Nanobody variants against a bacterial plasmid stabilization protein

Target, a bacterial plasmid stabilization protein: MNYEVELAPPAQKDLDAFRGKLLAKFETLILALSDNPRPRHSKKLSGGGSNWRIRSGAYRILYEIDEKRKTVRVYRIAHRKDVYK

Starting nanobody: EVQLVESGGGLVQPGGSLRLSCAASGRPLSGLSMAWYRQAPGKGRELVAGISLFGKTEYADSVKGRFTISRDNAKNTLYLQMNSLRPEDTAVYYCVAVEVIKDGYDPDKAEYQEYWGQGTLVTVSS

Structure prediction before any mutation:
């Protein structure tokens, strides 16, 4: 069963900073979460809730999974030095 | 594999308009990053307009405000609306798609495949 993938406003703003093949890669990785929200290279973050991240180079894509609603909500796409949790 | 076929080129007077179409087959456009390139006689290919998977558009400075890239996912077709055409817009226009080929589980191993159409000639002349 596919998940609905959505971008929170901060992630939409983060994504606006990218262009070209890098943008295509991030958009592809985000879209793929619809089919598999827990890919092998993902990591569940510490703390409560269902917060996850995937790595791409120096960047992190941060998202949460809502199993009840079958949604994935991406809330940040940021350089590792700028990521806060 | 993706096949791209452009159409809509032709001869037009300065100030006129044309709409180019690029019919795609093999894969849905919704999974591809796409662009229009052009090549004038004796020059290299240059980016005209691009549209990302999520709909972000970009334009060469020389065409901003005159050209509009769009797509229709239901028809699997990319468009370039060209208004206020000038003689310097004369070129062969190419539809280009980029597929990100991923390992599925290792984003650092992503590869890219480019697909190009055969081109359609646009001539702007009085």
């Amino acid at each position: 069963m596919n998940y609905e993938v959505e971008l929170a406003p901060p992630a939409q703003k983060d994504l606006d900073a990218f262009r070209g093949k890098l943008l295509a890669k991030f958009e592809t990785l985000i879209l793929a979460l619809s089919d598999n929200p827990r890919p092998r290279h993902s990591k569940k973050l510490s703390g409560g809730g269902s917060n996850w991240r995937i790595r791409s180079g120096a960047y992190r894509i941060l998202y949460e999974i809502d199993e009840k609603r079958k949604t994935v909500r991406v809330y940040r796409i940021a350089h590792r030095k700028d990521v806060y949790k | 594999e993706v096949q791209l076929v452009e159409s809509g080129g032709g001869l037009v007077q300065p100030g006129g308009s044309l709409r180019l179409s690029c019919a795609a087959s093999g894969r849905p456009l919704s999974g591809l990053s796409m662009a229009w390139y052009r090549q004038a006689p004796g020059k290299g290919r240059e980016l005209v307009a691009g549209i990302s998977l999520f709909g972000k558009t970009e334009y060469a400075d020389s065409v901003k405000g005159r050209f509009t890239i769009s797509r229709d996912n239901a028809k699997n077709t990319l468009y370039l609306q060209m208004n206020s055409l000038r003689p310097e817009d004369t070129a062969v226009y190419y539809c280009v798609a980029v597929e990100v080929i991923k390992d599925g589980y290792d984003p650092d191993k992503a590869e890219y495949q480019e697909y190009w159409g055969q081109g359609t000639l646009v001539t702007v002349s009085s």

The site centres on the target's helical stretch from Lys21 to Ala32, with Leu7, Leu15 and Asp16 nearby, and extends to Arg40, His41 and residues 54 to 57. The binder's CDR2 loop sits by target Leu23 and Glu27, while CDR3 reaches from target Lys21 to His41. Numbering is sequential along each chain and follows no antibody scheme.

All structures and binding effects here are predictions, not experimental findings. Each variant is built on and compared with the reference, the best design so far.

The first variant is S52V+V100G. Binder Ser52 touches target Leu23 and hydrogen-bonds to Glu27, while binder Val100 rests on target Ala24, Lys25 and Thr28. Predicted recognition of the target is far poorer than in the starting reference, and no reliable binding pose emerges. Losing the hydroxyl, the valine packing or both could be responsible.

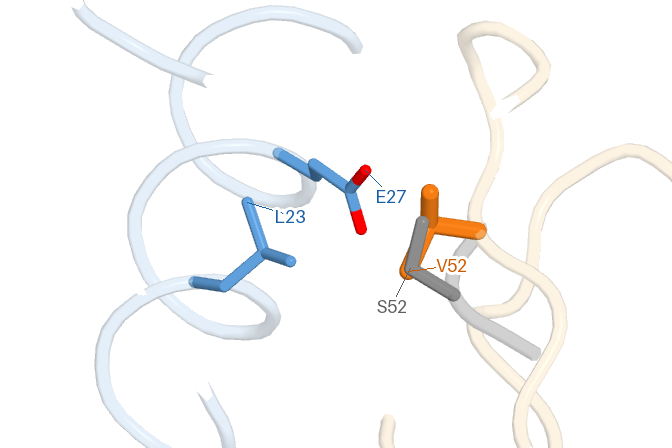
S52V is shown with the old side chain in gray, the new one in orange, and target Leu23 and Glu27 in blue. Dashes in these pictures mark polar contacts in a single prediction; the text follows the consensus of the predictions, so the two can differ.

L53H replaces a CDR2 leucine that lies against target Glu27 and hydrogen-bonds to it through the binder backbone. The variant is predicted to bind far less strongly than the reference. It cannot be placed with confidence, so a poor fit of the polar ring is only an inference.

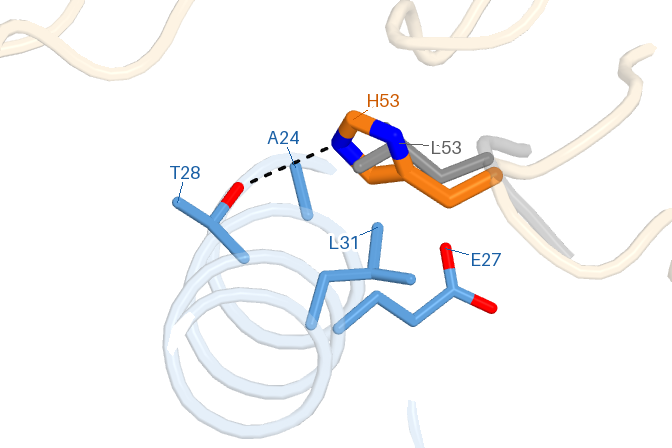
L53H is shown with target Ala24, Glu27, Thr28 and Leu31.

In CDR1, Ser33 only grazes target Ala24. If we introduce S33F, we see much tighter predicted binding, and this variant becomes the reference. Phe33 covers target Gly20 and Ala24, whose small size probably leaves room for a ring to lie close. Two hydrogen bonds also appear, from binder Glu58 to the target Gly20 backbone and from the binder Pro107 backbone to target Lys25.

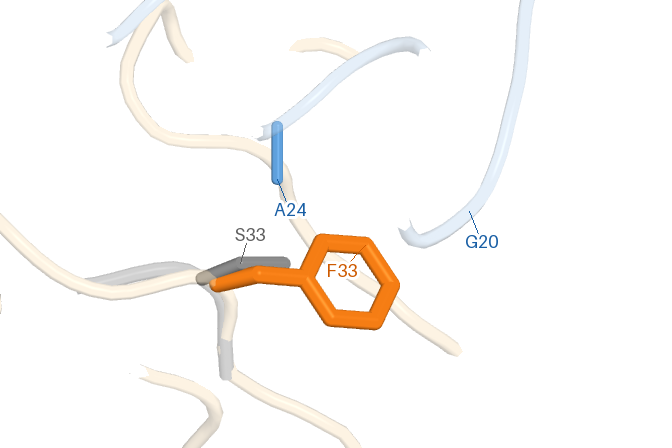
S33F is shown with target Gly20 and Ala24.

F54M alters the CDR2 residue nestled among target Leu7, Leu15, Glu27, Ile30 and Leu31. Benchmarked against the reference, it ranks about equally for predicted binding and is not kept. Methionine retains the backbone hydrogen bond to target Glu27 and all these neighbours except Leu15, which binder Lys56 now touches. A flexible nonpolar chain apparently can stand in for the ring.

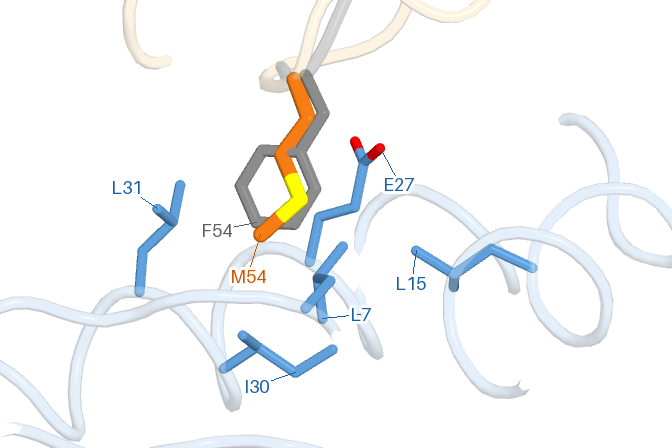
F54M is shown with target Leu7, Leu15, Glu27, Ile30 and Leu31.

L53F changes the binder leucine that now contacts target Ala24, Glu27 and Thr28. Modelled recognition is far poorer than in the reference, with no dependable pose. Since histidine also fares badly, the likely difficulty is fitting a rigid ring against the helix, whatever its polarity.

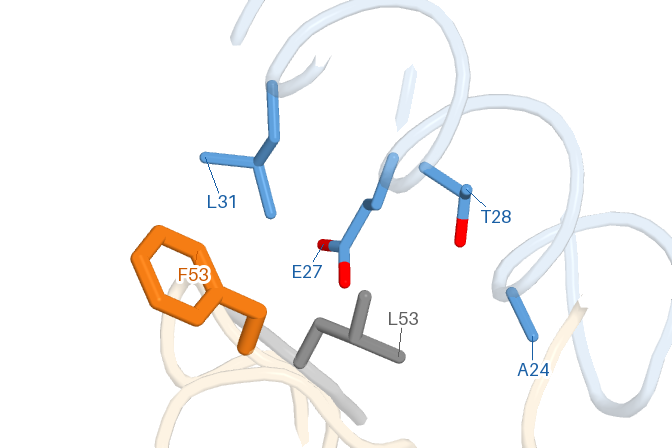
L53F is shown with target Ala24, Glu27, Thr28 and Leu31.

K56S shortens a CDR2 lysine that lies along target Asp16 and Leu23 and hydrogen-bonds to the Asp16 backbone. The variant is expected to bind less strongly than the reference. Serine merely brushes Leu23 and seems too short to reach Asp16.

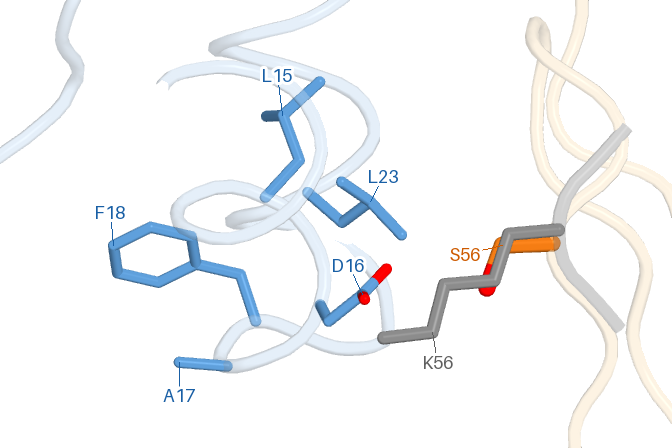
K56S is shown with target Leu15, Asp16 and Leu23.

Binder Val98, in CDR3, leans on target Lys21. With V98Y, we see looser predicted binding. Tyrosine still meets Lys21, but binder Glu58 loses its bond to target Gly20, and binder Lys102 leaves target Ala32. The added bulk may disturb the seating of the loops without finding a new partner.

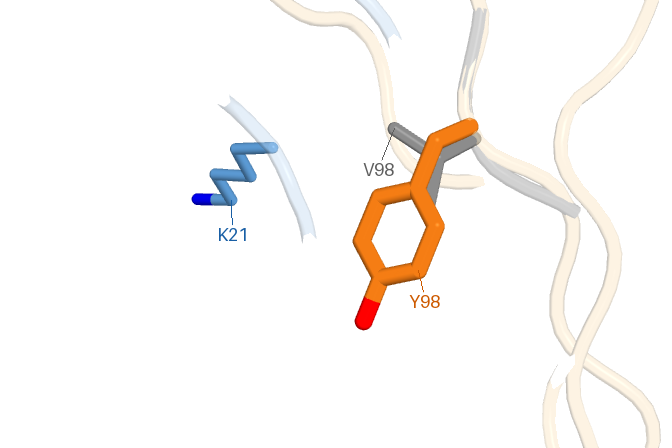
V98Y is shown with target Lys21.

K56Y+Y112Q changes the binder lysine beside target Asp16 and Leu23, along with a CDR3 tyrosine that rests on target Lys21 and hydrogen-bonds to its backbone. Against the reference, the pair ranks far lower for predicted binding. Tyr56 touches target Leu15, Asp16 and Leu23 and bonds to the backbone of Gln12 instead of Asp16, while Gln112 keeps both Lys21 interactions. These contacts do not explain the drop, and neither swap can be singled out.

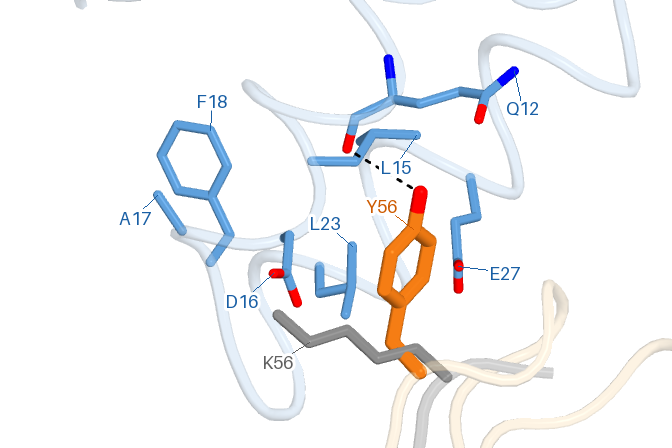
K56Y is shown with target Gln12, Leu15, Asp16 and Leu23.

F54Y adds a hydroxyl to the binder ring lodged among target Leu7, Leu15, Ile30 and Leu31. Computed recognition is far poorer than in the reference. Tyr54 touches only target Glu27 and loses its backbone hydrogen bond, while binder Lys64 comes near the like-charged target Arg19. The hydrophobic patch probably cannot accommodate the hydroxyl.

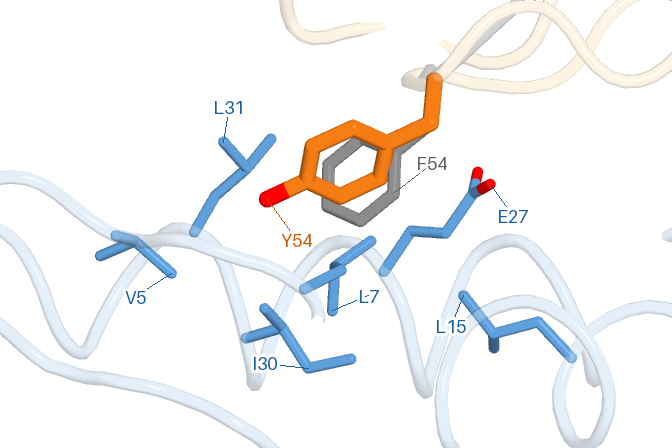
F54Y is shown with target Leu7, Leu15, Glu27, Ile30 and Leu31.

Y112W enlarges the binder residue that contacts target Lys21 and bonds to its backbone. The variant is predicted to bind less strongly than the reference. Tryptophan keeps the packing but loses the hydrogen bond, and its larger surface apparently does not compensate.

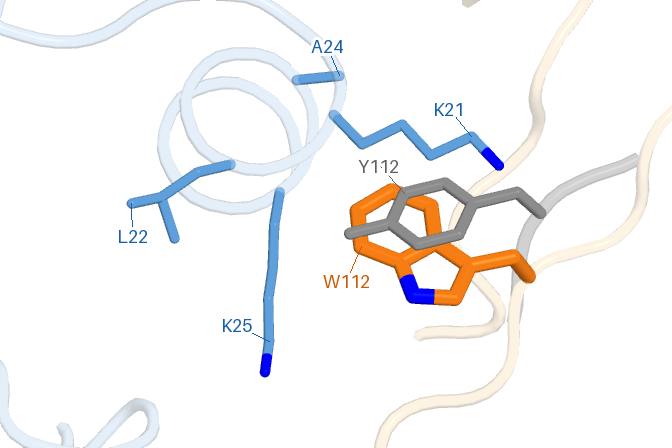
Y112W is shown with target Lys21, Leu22, Ala24 and Lys25.

F54K puts lysine where the binder's phenylalanine meets target Leu7, Leu15, Glu27, Ile30 and Leu31. Here we see much looser predicted binding and no trustworthy pose. Burying a charge among nonpolar side chains probably costs more than nearby Glu27 can repay.

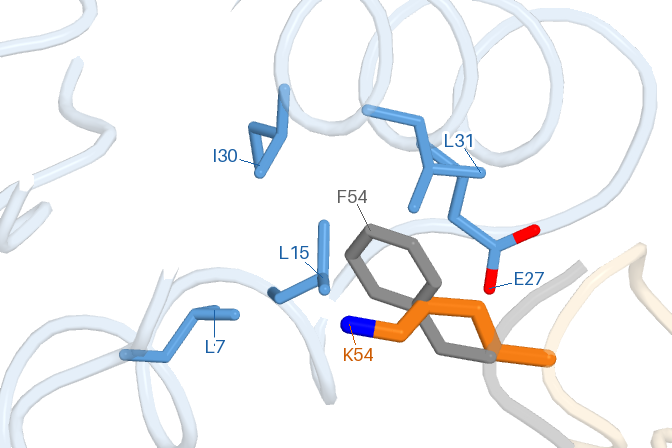
F54K is shown with target Leu7, Leu15, Glu27, Ile30 and Leu31.

L53K+P107M spans two loops. Binder Leu53 touches target Ala24, Glu27 and Thr28, and binder Pro107 sits on target Leu29 and His41, its backbone bonded to Lys25. Benchmarked against the reference, the variant ranks far lower for modelled binding. The pose shifts: Lys53 hydrogen-bonds to target Thr28, Met107 lies on target Leu22, Lys25, Ser56 and Tyr59, and binder Asp108 loses its bond to target Gly57. The new contacts seem a poor trade, though either swap could be the cause.

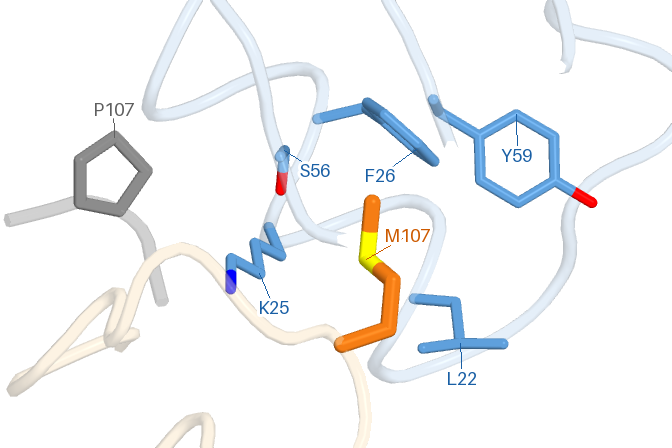
P107M is shown with target Leu22, Lys25, Ser56 and Tyr59, with the old binder laid onto the new pose.

D108W+Y112F replaces binder Asp108, which forms a salt bridge with target Arg55 and bonds to the Gly57 backbone, and binder Tyr112, the partner of target Lys21. Predicted recognition is poorer than in the reference. Trp108 lies on target Ser56 and Gly57, its backbone bonded to Lys25, and Phe112 touches target Lys21 and Lys25. The original polar links vanish at both positions, and either loss may outweigh the added packing.

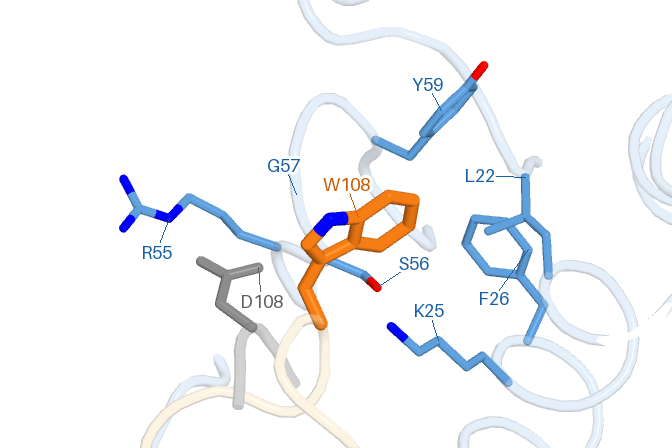
D108W is shown with target Lys25, Arg55, Ser56 and Gly57.

P107H changes only the binder proline that contacts target Lys25, Leu29 and His41. The variant is expected to bind about as strongly as the reference and is not kept. His107 makes no lasting contact, but binder Asp103 and Tyr105 take up target Leu29, and Tyr105 also meets target His41. The loop seems able to compensate.

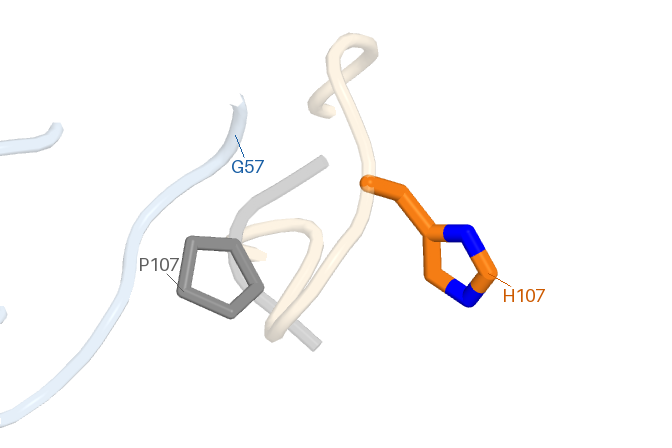
P107H is shown with target Gly57, with the old binder laid onto the new pose.

K56H+K102L replaces two binder lysines, the first beside target Asp16 and Leu23, the second, in CDR3, on target Thr28 and Ala32. With both swaps we see tighter predicted binding, and the pair joins S33F in the reference. His56 hydrogen-bonds to target Asp16 and fits against it, Leu15 and Leu23, while Leu102 rests on target Thr28 and Leu29. Both plausibly suit these partly nonpolar surfaces, but their contributions cannot be separated.

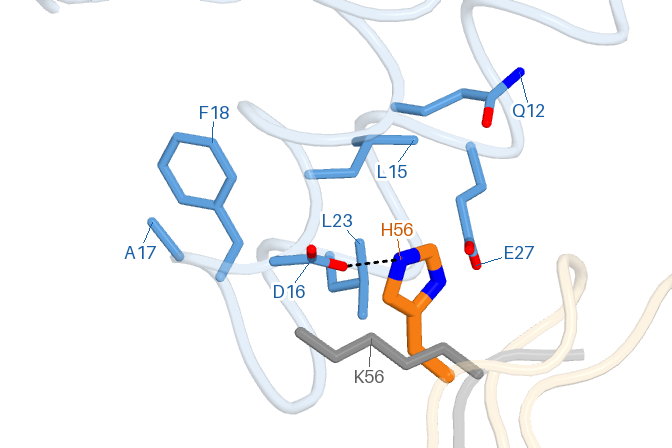
K56H is shown with target Leu15, Asp16 and Leu23.

G104E adds a side chain at a CDR3 position that scarcely reaches target His41. Against the reference, it ranks higher for predicted binding and is carried forward. Glu104 forms a salt bridge with target Arg40, binder Tyr105 settles against that arginine, and binder Asp108 pairs with target Lys25, although some other CDR3 contacts lapse. Negative charge beside this basic target loop is a likely benefit.

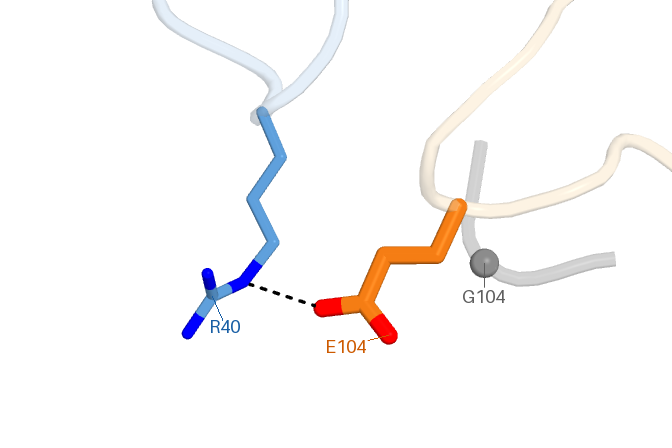
G104E is shown with target Arg40.

V98L changes a binder valine that has no stable target contact in the present reference. Modelled recognition is about equal, and the reference stands. Leucine reaches target Lys21, but binder Glu114 loses its salt bridge to that lysine and binder Leu53 leaves target Ala24, so gains and losses may cancel.

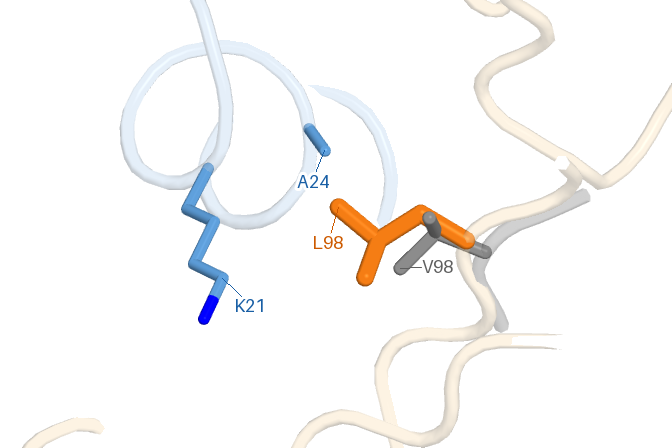
V98L is shown with target Lys21 and Ala24.

F33Y adds a hydroxyl to the binder ring over target Gly20 and Ala24. The variant is predicted to bind about as strongly as the reference, which keeps phenylalanine. Tyrosine covers the same residues, suggesting that the ring is what matters.

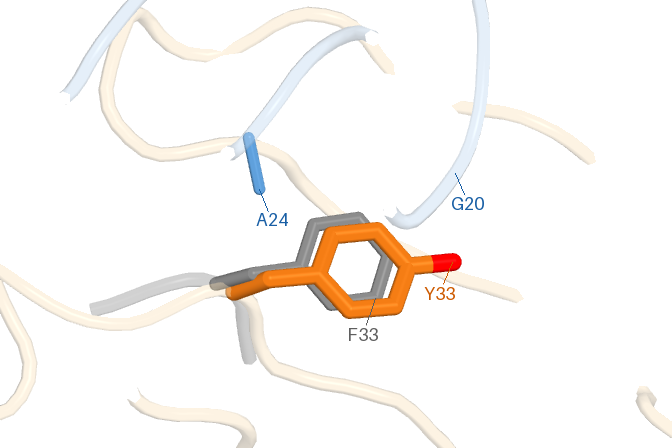
F33Y is shown with target Gly20 and Ala24.

E104D shortens the binder side chain paired with target Arg40. If we introduce it, predicted binding holds roughly steady, and glutamate stays. Asp104 only skims target Arg40 and His41, so a nearby negative charge may suffice without a direct salt bridge.

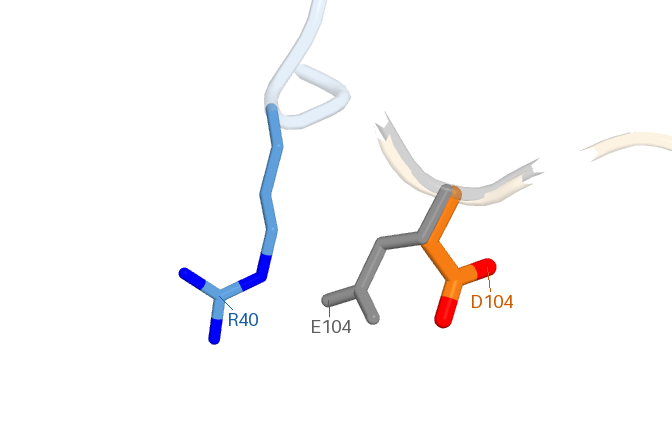
E104D is shown with target Arg40.

The best design overall is S33F+K56H+K102L+G104E, which ranks far above the start for predicted binding and has a confidently modelled interface.

Final nanobody: EVQLVESGGGLVQPGGSLRLSCAASGRPLSGLFMAWYRQAPGKGRELVAGISLFGHTEYADSVKGRFTISRDNAKNTLYLQMNSLRPEDTAVYYCVAVEVILDEYDPDKAEYQEYWGQGTLVTVSS

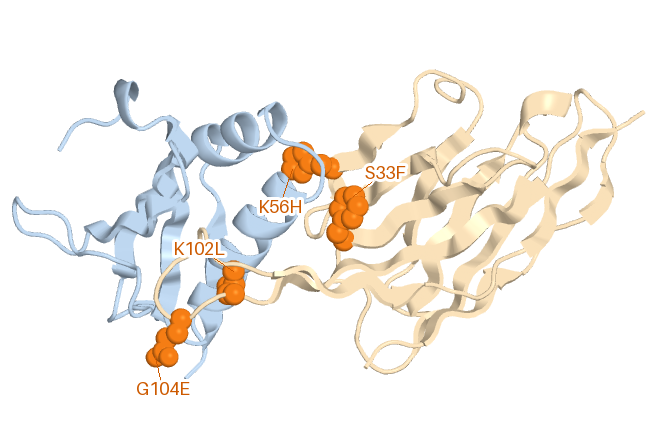
The whole final complex is shown with the target in pale blue, the binder in pale orange and the side chains that differ from the start as orange spheres.

The predictions favor a binder whose CDR2 fits closely around target Glu27, with hydrogen bonds from Ser52 and the backbones of residues 53 and 54. They favor leucine at binder position 53, phenylalanine or methionine at 54 for the target's hydrophobic patch, and phenylalanine or tyrosine at 33 over target Gly20 and Ala24. Binder Ser52 with Val100, and His56 with Leu102, are supported only as pairs. In CDR3, the preferred designs have an acidic residue at 104 near target Arg40, keep Tyr112 on target Lys21, and retain Asp108, which is never varied alone. Binder position 98 tolerates leucine, and 107 tolerates histidine.

The predictions argue against rings at binder position 53, a hydroxyl or positive charge at 54, serine at 56, tyrosine at 98 and tryptophan at 112.